Side-chain swaps in a minibinder against Portibacter TerB

A tryptophan marked one end of the site on tellurite resistance protein TerB from Portibacter, which extended across helices to the target's C-terminal tail. A 65-residue minibinder lay along it. All structures and binding outcomes here were predicted, not measured.

Target: MKSYFQNISLEEYAQLKEAVFNVSILIAGADGKIDEEEKEWAEKITHIREYSGPEVLRAFYADLGENFEEHLEARIKELPEDVEERNVELAEALRNLNPILAKLPQTVGASYYESLTSLAKHIAKASGGIMRIWAISSEEANWIELPMITPISFPEIEE

Starting binder: LEGLSPKEQKREIRRMAKRSKLFYKLEGKALILIAEIGKINPDPKVIARAIYGISMVILKILEGV

Each design was compared with the working design, the best obtained up to that point. All swaps were in the binder.

Design 1. The swap p.Gly28Asp replaced a first-helix glycine that grazed target His122. In this variant, the predicted interaction was weakened. No reliable pose emerged, perhaps because there was little room for a charged side chain.

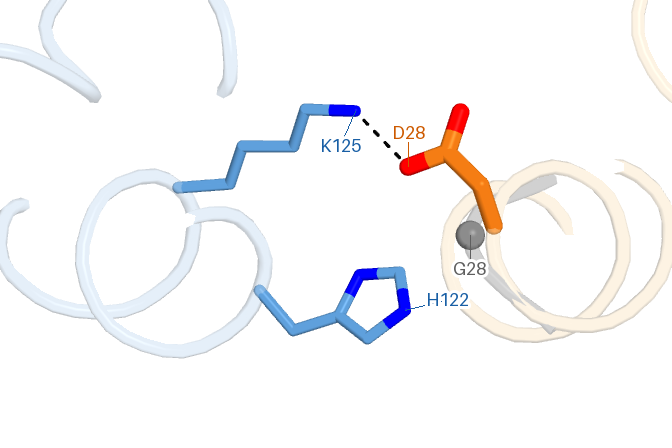
The p.Gly28Asp swap near target His122 and Lys125, with the old side chain gray, the new one orange and target residues blue. Dashes in these pictures mark polar contacts in a single prediction; some don't hold up in repeat predictions, and the text doesn't count them.

Design 2. The swap p.Glu2Ser altered a loop residue without stable target contact, and p.Met16Val a first-helix residue resting on target Phe154. Predicted binding was better, and this became the working design. Ser2 made no steady contact, Val16 only brushed Phe154, and binder Ser20 stopped packing there. These contacts did not explain the gain, and neither swap was tested alone.

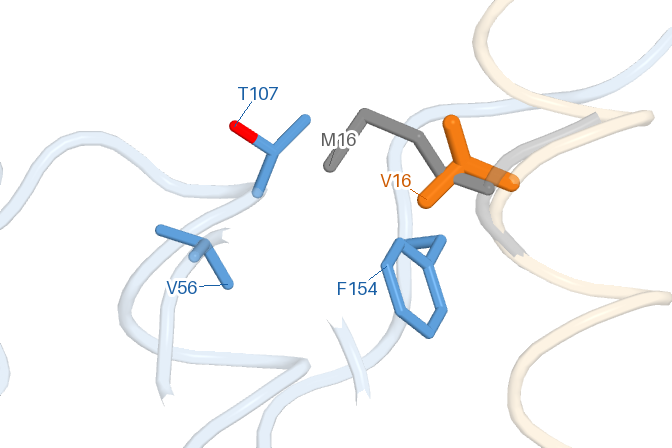
The p.Met16Val swap with target Val56, Thr107 and Phe154.

Design 3. The swap p.Phe23Gln removed a first-helix ring lying against target Ile48, Arg49, Ser52, Gly53 and Pro54. The prediction was a far worse binder, with no dependable pose. Polar, flexible glutamine probably could not cover this patch as a flat hydrophobic ring did.

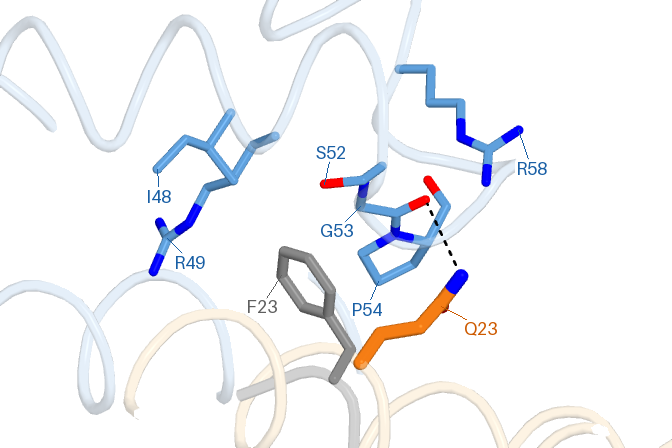
The p.Phe23Gln swap with target Ile48, Arg49, Ser52, Gly53, Pro54 and Arg58.

Design 4. The first-helix swaps p.Arg14Tyr and p.Glu27Asp were combined. Arg14 had no steady contact, whereas Glu27 formed a salt bridge with target Arg49 and a hydrogen bond with target His122. One would expect this variant to bind far more weakly. Its placement was uncertain. The shorter aspartate may have fallen short of both partners, although Tyr14 could also have contributed.

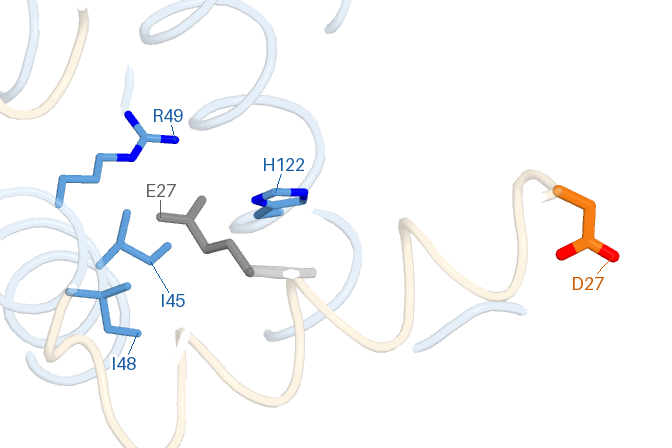
The p.Glu27Asp variant laid onto the earlier pose, with target Ile45, Ile48, Arg49 and His122.

Design 5. The swap p.Tyr52Phe removed a hydroxyl from a second-helix residue lacking steady target contact. The modelled interaction was essentially preserved. Phe52 also made no stable contact, suggesting that the hydroxyl mattered little. Tyr52 was retained.

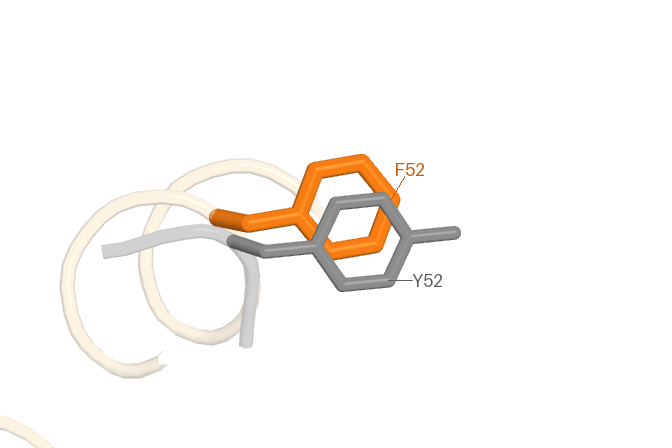
The p.Tyr52Phe swap, with no target residue near enough to draw.

Design 6. Here p.Glu27Asp accompanied p.Leu31Ala. Glu27 engaged target Arg49 and His122, while Leu31, a helical turn away, lay against target Trp41, Ile45 and His122. Computed binding was far worse than that of the working design. No credible pose was found. Shortening both residues plausibly sacrificed polar bonds and hydrophobic packing, but their effects could not be separated.

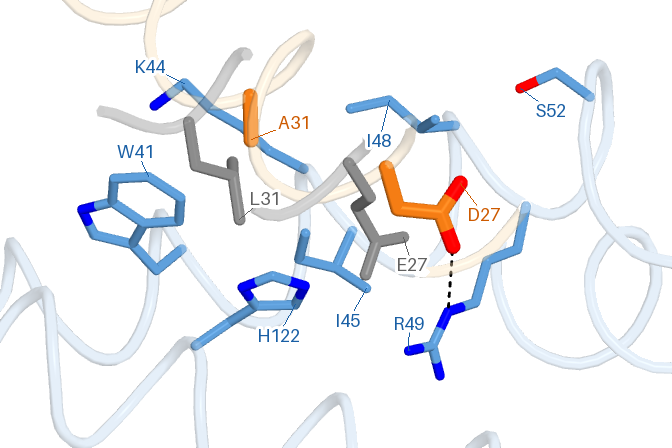
The p.Glu27Asp and p.Leu31Ala swaps with target Trp41, Lys44, Ile45, Ile48, Arg49, Ser52 and His122.

Design 7. The swap p.Glu27Trp changed only the glutamate bridging target Arg49 and His122. The result was a far worse predicted binder that could not be placed with confidence. Tryptophan is bulky and cannot form a salt bridge. Together with the aspartate variants, this suggested a need for both negative charge and glutamate's reach.

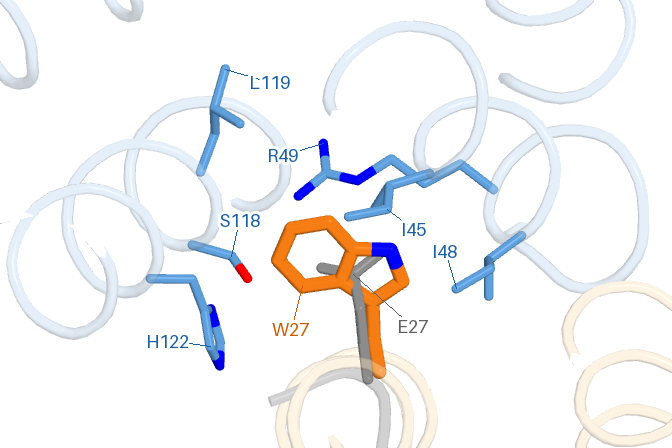
The p.Glu27Trp swap with target Ile45, Ile48, Arg49, Ser118, Leu119 and His122.

Design 8. The swap p.Ile13Ala trimmed a first-helix residue touching Pro155 and Ile157 in the target's tail. This variant would be expected to bind more weakly. Ala13 kept no steady contact, presumably because a methyl group could not reach those nonpolar side chains.

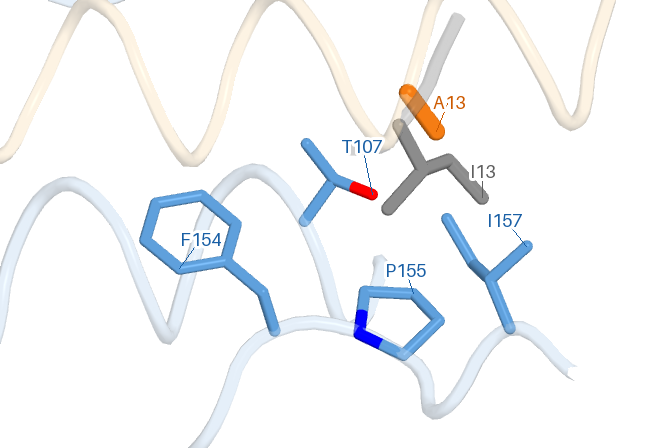
The p.Ile13Ala swap with target Thr107, Phe154, Pro155 and Ile157.

Design 9. The swap p.Ala17Lys lengthened a first-helix residue resting on target Phe154. The predicted interaction was greatly strengthened, and this became the working design. Lys17 still packed on Phe154, and contacts shifted further along the helix. Binder Glu27 gained target Ile45, Leu31 gained target Ile48, and Ile34 gained target Lys44. Binder Tyr24 left target Arg49, while Ile34 and Ala35 left target Trp41. Lysine's long carbon chain may have suited the aromatic ring and reseated the helix. Its charge might also have complemented the acidic tail, although no salt bridge appeared there.

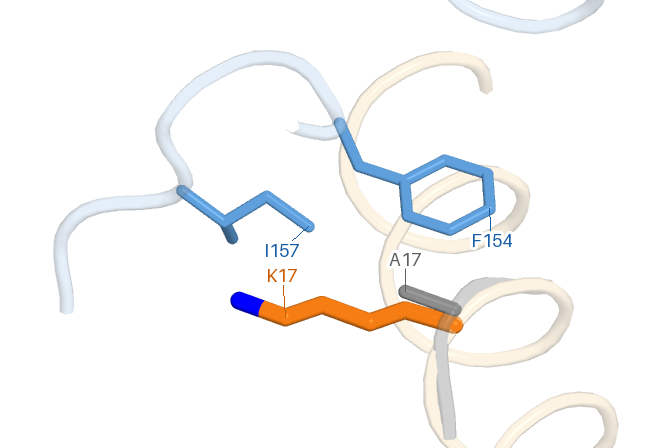
The p.Ala17Lys swap with target Phe154 and Ile157.

Design 10. The swap p.Ile32Thr altered a first-helix residue in marginal contact with target Trp41. Modelled binding was far worse than that of the working design. Thr32 grazed target Lys125, and the packing of binder Glu27 on target Ile45 and binder Leu31 on target Ile48 disappeared. Isoleucine may have supported the helix's position despite its slight direct contact.

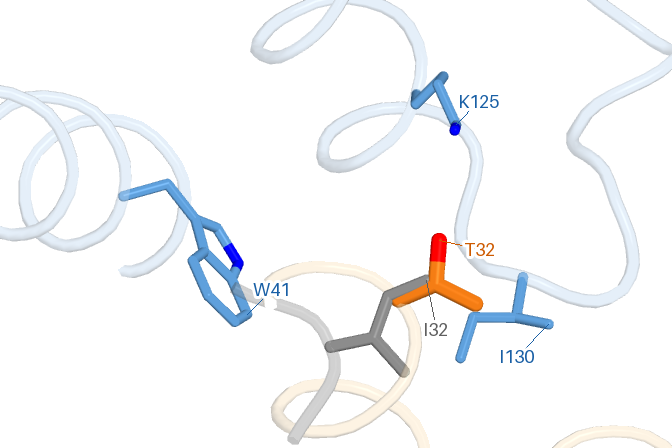
The p.Ile32Thr swap with target Trp41, Lys125 and Ile130.

Design 11. The swaps p.Tyr24Phe and p.Leu59Phe were combined. First-helix Tyr24 touched target Pro54, Glu114, Ser115 and Ser118 and had a backbone hydrogen bond with His122; second-helix Leu59 touched target Ser52. The prediction was a far worse binder. Phe24 lost Ser118 and the hydrogen bond, and Phe59 had no steady contact. Binder Ser20 lost its hydrogen bond to target Glu114, and binder Phe23 left target Ile48 and Arg49. New contacts, including a salt bridge from binder Arg19 to target Glu55, apparently did not compensate. Either swap could have been responsible.

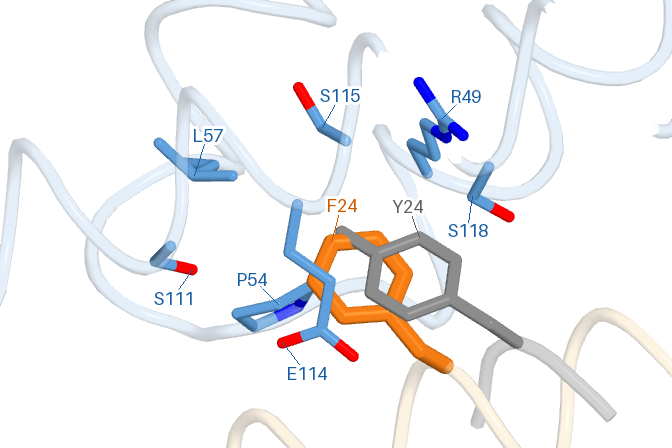
The p.Tyr24Phe swap with target Arg49, Pro54, Leu57, Ser111, Glu114, Ser115 and Ser118.

Design 12. The swaps p.Arg14Ala and p.Leu59Gly shortened residues that by then touched target Ile157 and Ser52, respectively. One would expect this variant to bind much more weakly. Ala14 kept its contact, but Gly59 did not, and the contact shifts of design 9 were reversed. Glycine may have removed packing and loosened the second helix, though this pair did not isolate its effect.

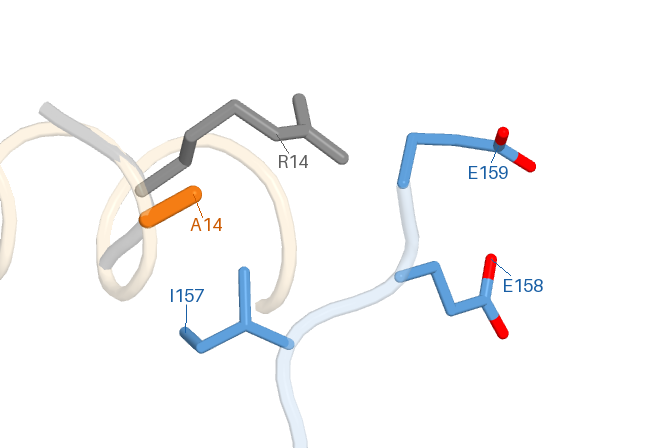
The p.Arg14Ala swap with target Ile157, Glu158 and Glu159.

Design 13. Here p.Ile13Ala was paired with p.Leu31Tyr. Ile13 touched target Pro155 and Ile157, and Leu31 sat among target Trp41, Ile45, Ile48 and His122. The computed interaction was greatly weakened, with no reliable pose. Ala13 had already been unfavorable alone, and the larger tyrosine may additionally have crowded the leucine's pocket.

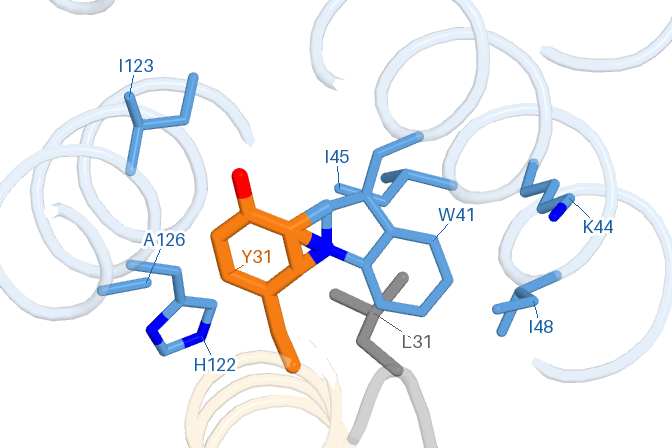
The p.Leu31Tyr swap with target Trp41, Lys44, Ile45, Ile48, His122, Ile123 and Ala126.

Design 14. The swap p.Ser55Ala removed a hydroxyl from a second-helix residue lying against target Tyr51. Predicted binding was on par with that of the working design. Ala55 kept the contact, suggesting that small size mattered more than polarity. Ser55 was retained.

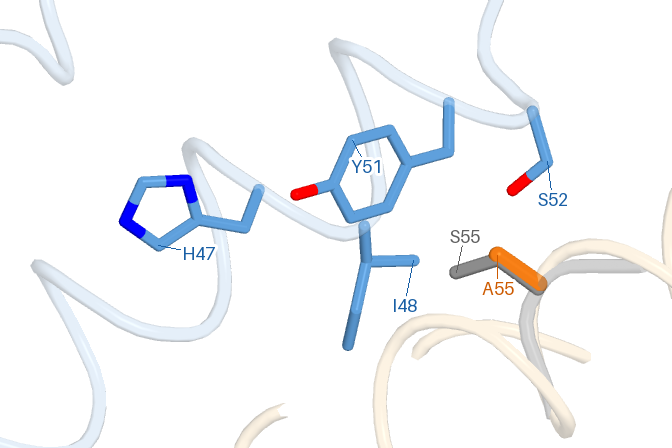
The p.Ser55Ala swap with target His47, Ile48, Tyr51 and Ser52.

Design 15. The conservative swaps p.Ile13Leu and p.Lys17Arg altered residues facing the target's tail, the first at Pro155 and Ile157 and the second at Phe154. This gave a far worse predicted binder. Both new residues kept those partners, but binder Glu27, Leu31 and Ile51 lost target Ile45, Ile48 and Lys44, respectively. A change in shape at either position may have shifted the whole binder.

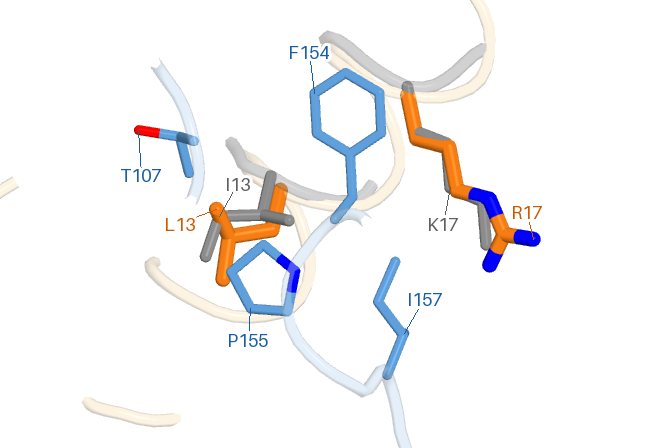
The p.Ile13Leu and p.Lys17Arg swaps with target Thr107, Phe154, Pro155 and Ile157.

Design 16. The swap p.Tyr52Trp enlarged a second-helix ring that now touched target Tyr51. The variant would be expected to bind about as tightly as the working design. Trp52 kept the contact, consistent with a peripheral position that tolerated different aromatic rings. Tyr52 again stayed.

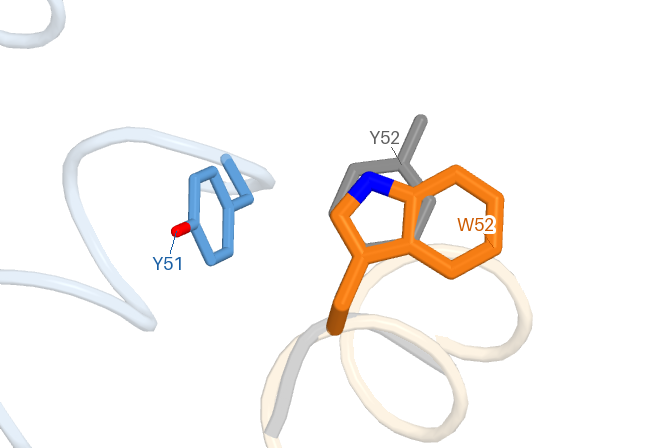
The p.Tyr52Trp swap with target Tyr51.

Design 17. The swap p.Ser55Phe replaced the small residue against target Tyr51 with a ring. The modelled interaction was greatly weakened. Phe55 made no steady contact, and the binder lost packing on target Lys44, Ile45 and Ile48. Since alanine was tolerated, excess bulk was the likely cause.

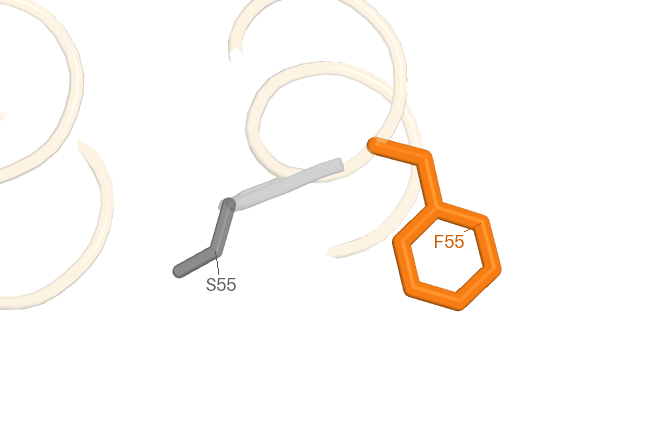
The p.Ser55Phe swap, with the old binder laid onto the new pose and no target residue near enough to draw.

Design 18. The swap p.Leu59Ala shortened the second-helix leucine touching target Ser52. Predicted binding was far worse than that of the working design. Ala59 made no steady contact, and the shifts of design 9 were again reversed. As the glycine and phenylalanine variants also lost the contact, leucine's size and shape probably helped seat the second helix.

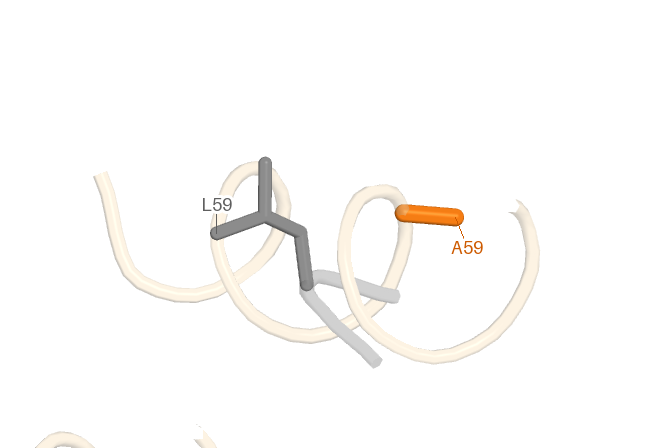
The p.Leu59Ala swap, with the old binder laid onto the new pose and no target residue near enough to draw.

The best overall was design 9, carrying p.Glu2Ser, p.Met16Val and p.Ala17Lys. Its interface was modelled with confidence, and its predicted binding was far better than that of the starting binder.

Final binder: LSGLSPKEQKREIRRVKKRSKLFYKLEGKALILIAEIGKINPDPKVIARAIYGISMVILKILEGV

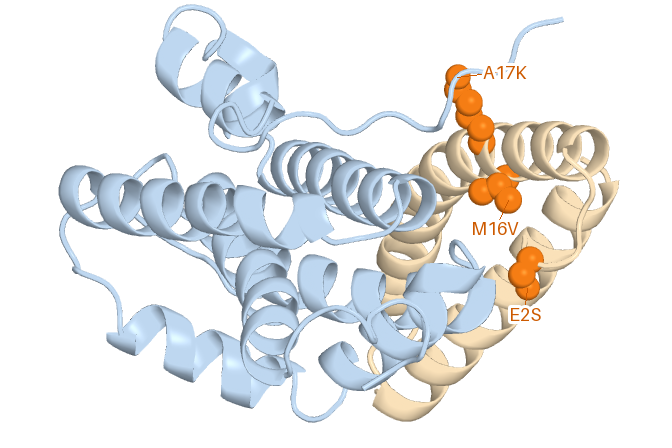
The final complex, with the target pale blue, the binder pale orange and side chains differing from the start as orange spheres.

The predictions favored a first helix centered on aromatic Phe23, covering target Ile48, Arg49 and Ser52 to Pro54, and on acidic Glu27, reaching target Arg49 and His122. Binder Tyr24 and Leu31 completed this center, although both were changed only in paired swaps. Toward the target's tail, the predictions favored hydrophobic Ile13 against Pro155 and Ile157, and the long chain of Lys17 against Phe154. On the binder's second helix, they favored a small residue at position 55 against target Tyr51 and leucine at 59 against target Ser52, while position 52 accepted each aromatic tried. They disfavored a polar replacement for Phe23 or Ile32, loss of the acid at 27, aspartate at 28, bulk at 55, and trimming Ile13 or Leu59. Several of the poorest predicted binders lost packing on target Lys44, Ile45 and Ile48 after swaps elsewhere, so the predictions also favored preserving that seating.